Biochemist: The target is a ketosteroid isomerase-related protein from Pseudomonadota, possibly a single domain of it: MSETHKTILQKANAAITQGDCEGFLAFCTDDTQWNFVGDRTLSGKQAVREWMATAYKEPPRFEVHRLIADGDFLSAVGEITLKDEAGKTARHAYCDVWRFRDGKLAELQAFVVEARLEGDAPARQG

The starting binder is a nanobody, numbered sequentially along its chain: DVQLQESGGGLVQAGGSLRLSCAASGSTNGVVDMGWWRQAPGKEREFVARILPYGIRSLADSVKGRFTISIDSAENTLALQMNRLKPEDTAVYYCFAYALDDYWGQGTQVTVSS

Co-folded model of the target and the binder:
Amino acid sequence: MSETHKTILQKANAAITQGDCEGFLAFCTDDTQWNFVGDRTLSGKQAVREWMATAYKEPPRFEVHRLIADGDFLSAVGEITLKDEAGKTARHAYCDVWRFRDGKLAELQAFVVEARLEGDAPARQG
Amino acid sequence: DVQLQESGGGLVQAGGSLRLSCAASGSTNGVVDMGWWRQAPGKEREFVARILPYGIRSLADSVKGRFTISIDSAENTLALQMNRLKPEDTAVYYCFAYALDDYWGQGTQVTVSS
């Protein structure tokens, strides 16, 4: 049985969660293109590698709440945690829309938004 | 290496507006954050605004509602739109970029007269 797109992304995410950026990139096409909507586009595996070296110096903190697969596309919906300029962490909603090609991650459209959900209590960290 | 070129500073009366620009060139794929800091004479450099990873915007409380930060990814150009300027906004404004190393521009003077 061929692996599902959901399983492939879960394996890639497991690698990056442990700080293994090359492990994630092994699931990407050489010409993978990542568009952070409202920010920038990274074209090709080398551009992504360079960005990851800075952005994921510490492994990213995120939770996947839902995976929605349809054809070549897989959407991952969840939350990521970012630090602000004072070092305070805050949760943000995100949606990554991946397009697969030949079982590899070929394209990303990433949306990250500030959201204050009812019942959220960011200061509970205390 | 990353090179940062600031522009748009100058003299403006209180209540006025200025738009600062910062063009980034060189090895920019590894640049994760870009933003602005400022330094008034005799004071420590203070944070103004930044674009965090994934395009999340963060601004200092003292400028929220007056300043807007934006980026043109096609031009690799960071902009700071400064409205309703006050004399206390007078400072040298520095563009910065965070990559594996920190990169700073040379600074551009903003002077707000009363």

Structural biologist: All the structures and binding effects here are computed, and only experiments could confirm them.

Biochemist: The first round puts aspartate in place of Val31, in the binder's CDR1. What happens?

Structural biologist: Val31 hydrogen-bonds through its backbone to the target's Arg40. The variant is predicted to bind much worse, and the model cannot place it reliably. A negative charge near arginine sounds attractive, but this side chain may have a packing job that aspartate does poorly.

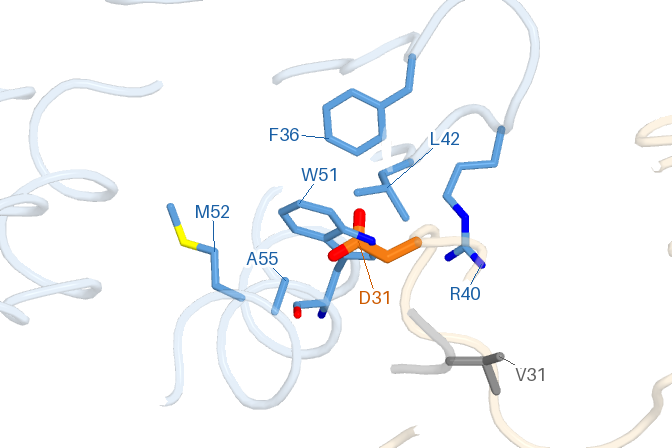
Aspartate in place of Val31, laid onto the parent's pose near target Phe36, Arg40 and Trp51, with the old side chain gray, the new one orange and target residues blue. Only one of the repeated predictions is pictured each time, with dashes for its possible hydrogen bonds; some don't hold up in repeat predictions, and the text doesn't count them.

Biochemist: What about glutamate in place of Thr28, in the same loop?

Structural biologist: Thr28 only grazes the target's Arg40. The prediction is essentially unchanged, so the starting design remains the parent. Glutamate also just brushes Arg40, forming no salt bridge, and added packing of binder Leu100 on target Thr54 brings no clear benefit.

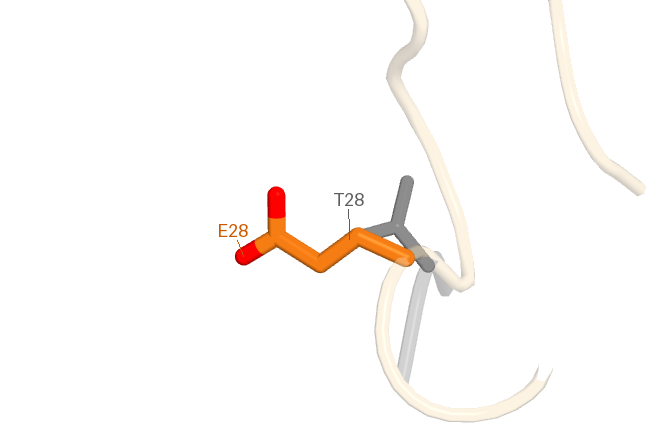
Glutamate in place of Thr28, with no target residue close enough to draw.

Biochemist: And arginine in place of Tyr98, in CDR3?

Structural biologist: Tyr98 rests on the target's Thr54 and hydrogen-bonds to its Lys57. The variant comes out ahead in the prediction and becomes the parent. Arginine makes only faint contact with Thr54, so the contacts don't explain the gain.

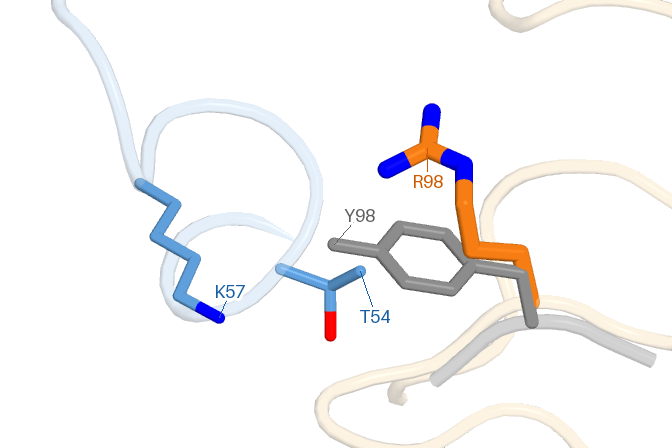
Arginine in place of Tyr98, with target Thr54 and Lys57.

Biochemist: Now a group: tyrosine in place of Gly30, histidine in place of both Val31 and Arg50, and phenylalanine in place of Tyr54.

Structural biologist: The backbones of Gly30 and Val31 bond to target Thr54 and Arg40, while Arg50 lies against target Glu85. The binder's Tyr54, in CDR2, sits among the target's Phe36, Trp51, Ile80, Leu82 and Val112, with a hydrogen bond to Tyr56 and a backbone bond to Asp39. This design ranks far lower, with no dependable pose. Phenylalanine lacks tyrosine's hydroxyl, but any of the substitutions could be responsible.

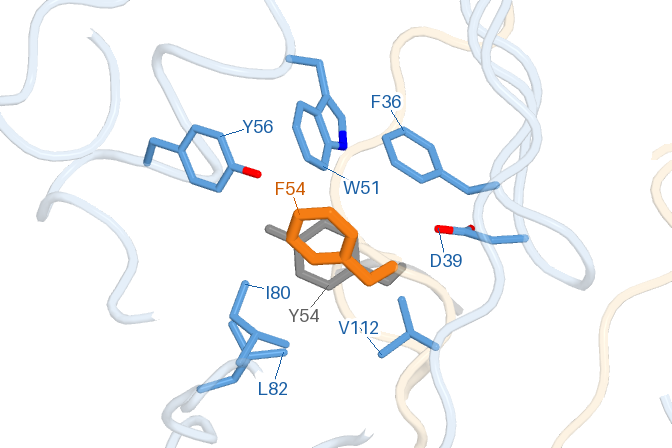
Phenylalanine in place of Tyr54, with target Phe36, Trp51, Tyr56 and Ile80.

Biochemist: What does leucine in place of Tyr54 do alone?

Structural biologist: It takes the ring out of that largely hydrophobic pocket and removes the hydroxyl that can bond to target Tyr56. By the model, the variant is much less likely to bind, and no convincing complex emerges. Hydrophobicity alone seems insufficient here; the pocket probably needs the ring's shape, its polar tip, or both.

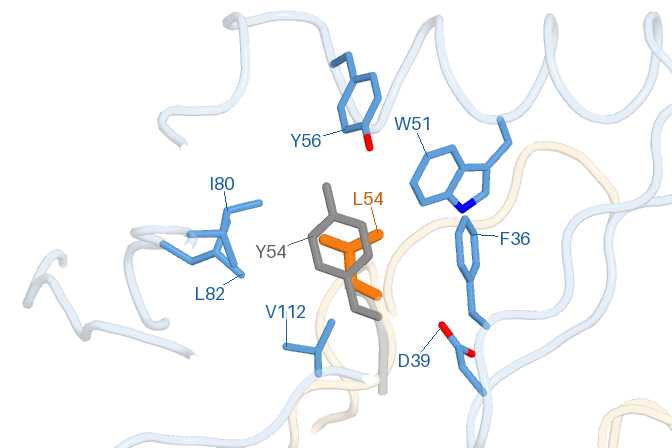
Leucine in place of Tyr54, with target Phe36, Trp51, Tyr56 and Leu82.

Biochemist: Nearby in CDR2, how about glycine in place of Leu52?

Structural biologist: Leu52 has only glancing contact with target Asp39 and Lys83. The modelled interface improves, and glycine is carried forward. The binder's Arg50 now bonds to the backbone of target Lys83 and packs against Asp84. Meanwhile, binder Tyr54 loses its backbone bond to Asp39, and binder Ile56 leaves Leu82. Glycine may let the loop settle differently.

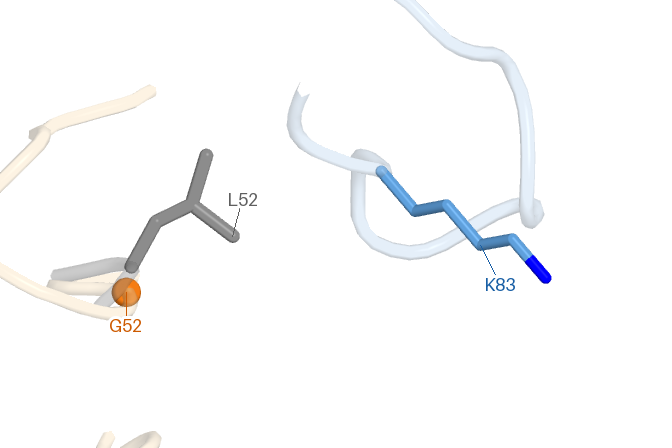
Glycine in place of Leu52, with target Lys83.

Biochemist: Next come isoleucine in place of Val31, threonine in place of Val32, arginine in place of Met34 and leucine in place of Arg50.

Structural biologist: Val31 has its backbone bond to target Arg40, and Val32 packs on the helix bearing Trp51, Thr54 and Ala55. Met34 has no stable contact, and Arg50 meets target Lys83, Asp84 and Glu85. The combination is predicted to bind better and becomes the parent. Ile31 and Thr32 preserve the old contacts, while Arg34 forms a salt bridge with target Asp39. Leu50 merely skims Glu85, and binder Ser73 leaves Arg40. The salt bridge is a plausible contributor, though nothing isolates it.

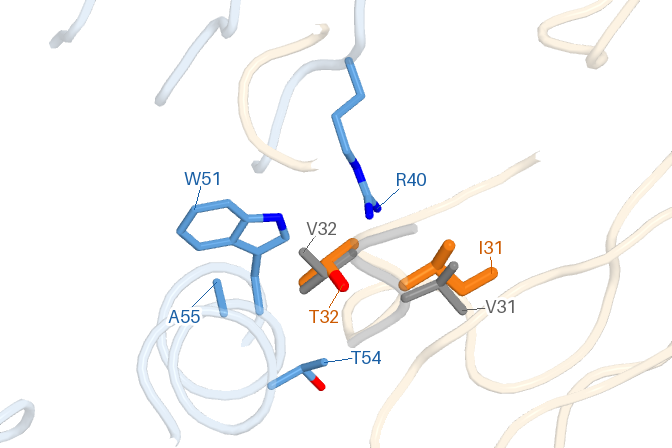
Threonine in place of Val32 and isoleucine in place of Val31, with target Arg40, Trp51, Thr54 and Ala55.

Biochemist: How does phenylalanine in place of Thr32 fare?

Structural biologist: Thr32 nestles against the target's Trp51, Thr54 and Ala55. The variant comes out far behind in the prediction. Phenylalanine loses Trp51, binder Thr28 loses a backbone bond to Arg40, and binder Asp33 ends up near the like-charged target Glu85, on which binder Trp37 now packs. The ring is probably too bulky and shifts the binder.

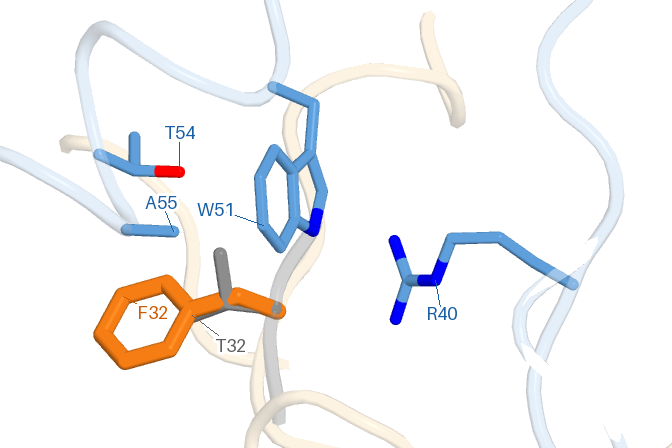
Phenylalanine in place of Thr32, with target Arg40, Trp51, Thr54 and Ala55.

Biochemist: And serine in place of Arg57, in CDR2?

Structural biologist: Arg57 hydrogen-bonds to the backbone of target Gly38. With serine, the modelled interface deteriorates sharply. It makes no lasting contact with the target, so the lost reach, the lost positive charge or both may be the cause.

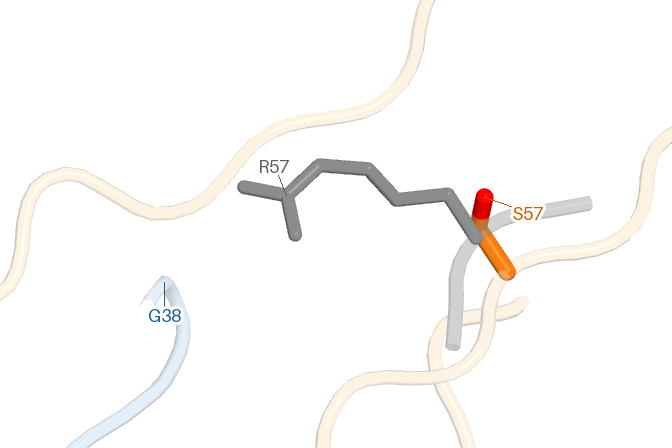
Serine in place of Arg57, with target Gly38.

Biochemist: What about lysine in place of both Asn29 and Ser58, tyrosine in place of Arg34 and arginine in place of Gly55?

Structural biologist: Asn29 packs on target Ala47 and Glu50, hydrogen-bonds to Glu50, and bonds through its backbone to Arg40. Arg34 and the Gly55 backbone both hold target Asp39, while Ser58 grazes Glu85. This design is far less likely to bind, by the model, which finds no trustworthy pose. Disturbing both of those Asp39 partners could be costly, but the effects cannot be separated.

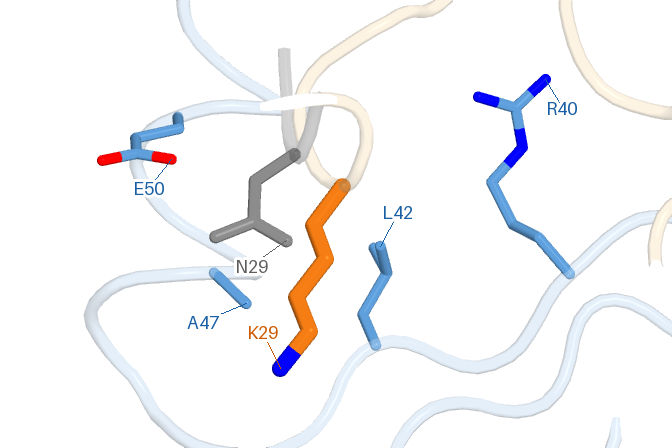
Lysine in place of Asn29, with target Arg40, Leu42, Ala47 and Glu50.

Biochemist: Suppose we take serine in place of Asn29, valine in place of both Ile31 and Thr32, and methionine in place of Arg34.

Structural biologist: These CDR1 residues engage the target's Arg40, its Asp39, and the helix from Ala47 to Ala55. The variant ranks lower. The valines keep the contacts at their positions. Serine still packs on Ala47 and Glu50 but loses the asparagine's hydrogen bonds, the Asp39 salt bridge disappears, and binder Thr28 releases Arg40. The lost polar contacts may jointly explain the drop.

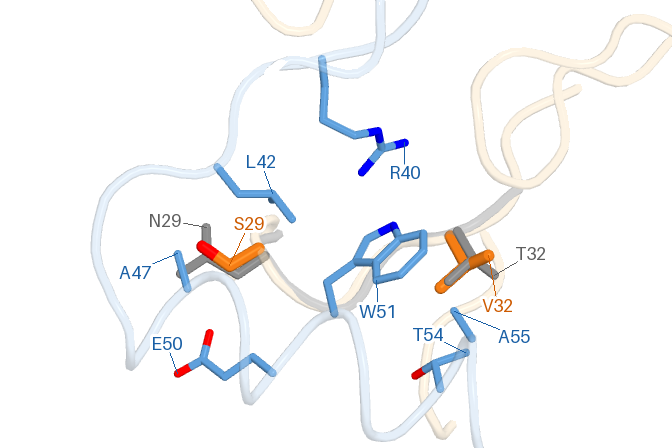
Serine in place of Asn29 and valine in place of Thr32, with target Arg40, Ala47, Glu50 and Trp51.

Biochemist: Then proline in place of Gly30, leucine in place of Ile31, histidine in place of Tyr54 and alanine in place of Gly55?

Structural biologist: The backbones of Gly30, Ile31 and Gly55 bond to target Thr54, Arg40 and Asp39, respectively, and Tyr54 fills its pocket. The result is predicted to bind much worse. Leucine keeps its bond, but proline and alanine lose theirs, with proline resting on target Glu50. Histidine still bonds to target Tyr56, yet no longer reaches Phe36 or Leu82. A less well filled pocket and missing backbone bonds could each contribute.

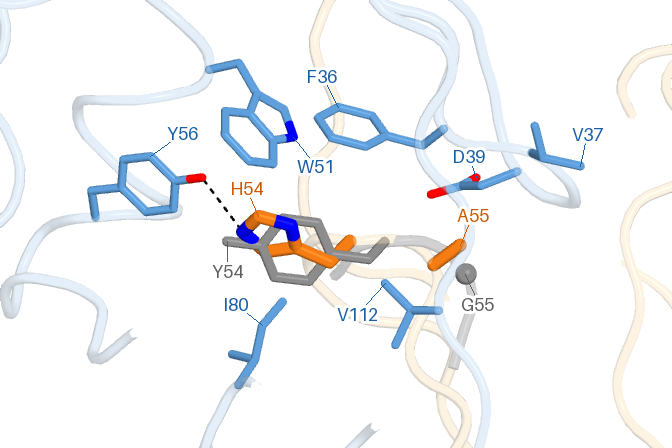
Histidine in place of Tyr54 and alanine in place of Gly55, with target Phe36, Asp39, Trp51 and Tyr56.

Biochemist: Consider phenylalanine in place of Gly30, leucine in place of Pro53, lysine in place of Arg57 and arginine in place of Ser58.

Structural biologist: Gly30 bonds to target Thr54, and Arg57 to Gly38. Pro53 lightly touches target Asp39, Trp51 and Leu82, and Ser58 does the same with Glu85. The prediction comes out about level, so the parent stays. Phe30 keeps the backbone bond and packs on target Glu50 and Ala53, Leu53 meets Trp51 and Ala55, and Arg58 forms a salt bridge with Glu85. However, the binder's Lys57 has no steady contact, its Asn29 loses Arg40, and its Thr32 loses Trp51. Gains and losses may cancel, and the bond to Gly38 appears dispensable in this setting.

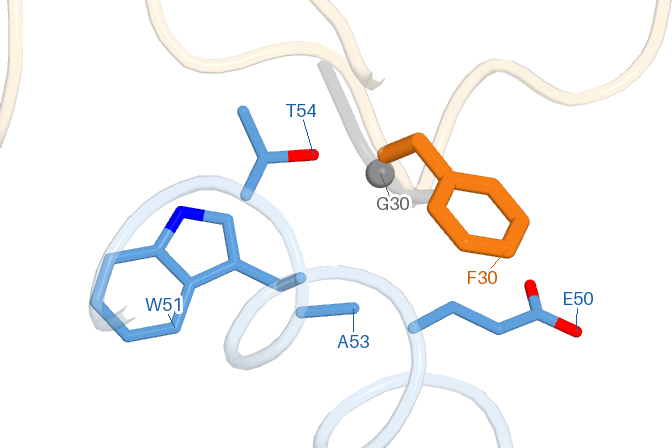
Phenylalanine in place of Gly30, with target Glu50, Trp51, Ala53 and Thr54.

Biochemist: What follows from glutamine in place of Ile31?

Structural biologist: Ile31 meets target Arg40 through its backbone. The variant ranks much lower. That bond survives, and binder Ala99 gains a backbone bond to target Thr54, while Ile71 in the binder's framework comes off Asp39. As with aspartate, a polar side chain may support the loop poorly.

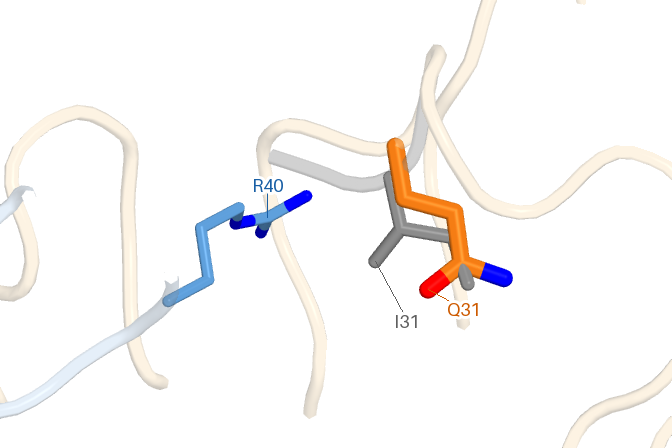
Glutamine in place of Ile31, with target Arg40.

Biochemist: And glutamate in place of Thr28, arginine in place of Gly30, asparagine in place of Leu50 and leucine in place of Ile56?

Structural biologist: In this parent, the backbones of Thr28 and Gly30 bond to target Arg40 and Thr54. Leu50 skims target Glu85, and Ile56 packs on His92 and Val112. This set comes out behind in the prediction. Arg30 adds packing on target Glu50, Asn50 hydrogen-bonds to Glu85, and Leu56 extends to Val113 and Glu114. But binder positions 28 and 29 lose their bonds to Arg40, Arg34 and Ile71 both lose Asp39, and binder Asp33 approaches Glu85. Those costs seem to outweigh the additions.

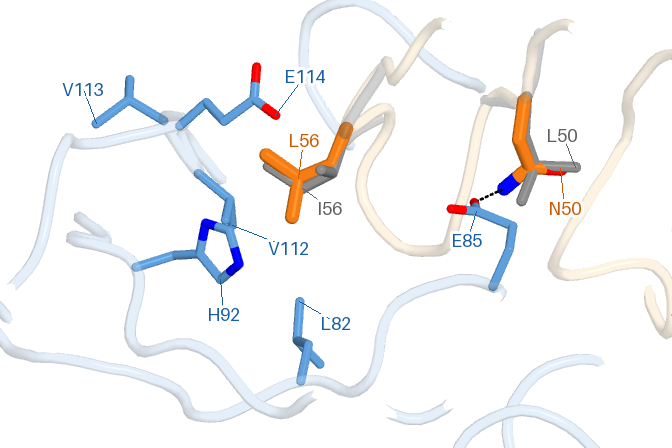
Leucine in place of Ile56 and asparagine in place of Leu50, with target Glu85, His92, Val112 and Val113.

Biochemist: How about leucine in place of Thr32?

Structural biologist: Thr32 lies against target Trp51, Thr54 and Ala55. The modelled interface deteriorates. Leucine touches the same residues and binder Asn29 gains target Leu42, while the backbone bond to target Asp39 passes from binder Gly55 to Tyr54. Together with phenylalanine, this suggests that larger side chains fit this spot poorly.

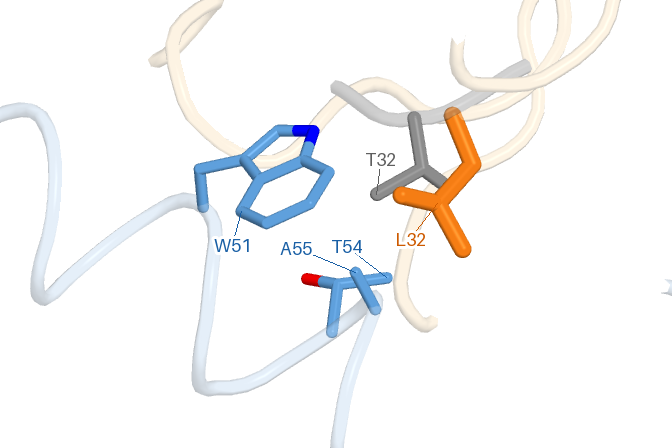
Leucine in place of Thr32, with target Trp51, Thr54 and Ala55.

Biochemist: And leucine in place of Ile31, by itself?

Structural biologist: Ile31 supplies that backbone bond to target Arg40. The variant is less likely to bind, by the model. The contacts are unchanged and offer no explanation. Valine and isoleucine both branch at the beta carbon, which may help set the loop's shape.

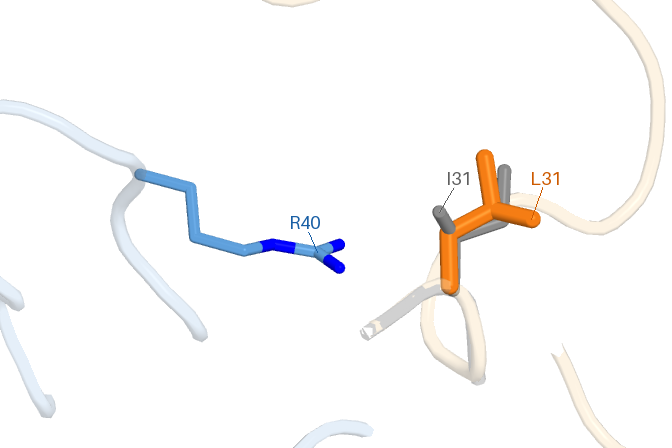
Leucine in place of Ile31, with target Arg40.

Biochemist: What about valine in place of Ala99, in CDR3?

Structural biologist: Ala99 just brushes target Thr54. The design is predicted to bind far worse. Valine makes the same faint contact, so the reason is not evident at the interface; it might crowd the binder's own loop.

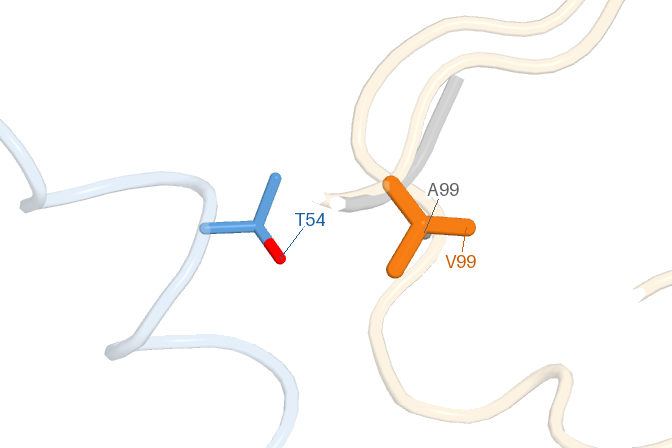
Valine in place of Ala99, with target Thr54.

Biochemist: Which design is best overall?

Structural biologist: The parent from round seven, carrying Ile31, Thr32, Arg34, Leu50, Gly52 and Arg98. It ranks far higher than the start, with a confidently predicted interface: DVQLQESGGGLVQAGGSLRLSCAASGSTNGITDRGWWRQAPGKEREFVALIGPYGIRSLADSVKGRFTISIDSAENTLALQMNRLKPEDTAVYYCFARALDDYWGQGTQVTVSS

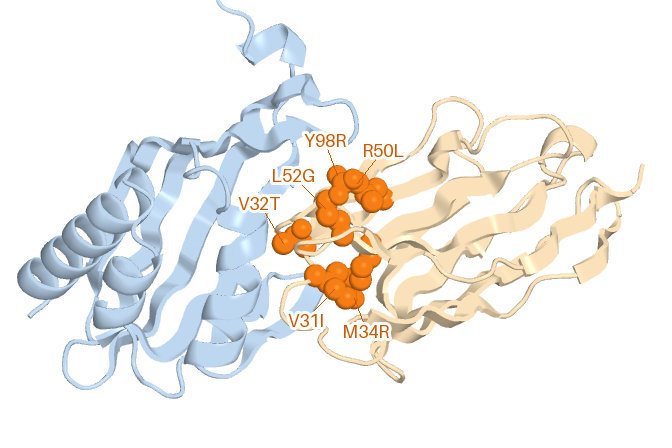
The final complex, with the target pale blue, the binder pale orange and the side chains that differ from the start as orange spheres.

Biochemist: So what does this target want from a binder?

Structural biologist: The predictions favor tyrosine at binder position 54, filling the pocket around target Phe36, Trp51, Ile80, Leu82 and Val112 and bonding to Tyr56. Beside it, binder Ile56 covers His92 and Val112. In CDR1, they favor backbone bonds to target Arg40 and Thr54, a beta-branched hydrophobic residue at 31, and a small one such as threonine at 32.

The preferred design also pairs binder Asn29 with target Glu50, and Arg34 and Gly55 with Asp39, though those positions were only changed in groups. Glycine at binder position 52 and arginine at 98 are favored, as is keeping Arg57 and Ala99. The predictions argue against polar residues or leucine at 31, bulk at 32, leucine at 54, serine at 57 and valine at 99, and against adding contacts at the expense of the hold on target Asp39 and Arg40.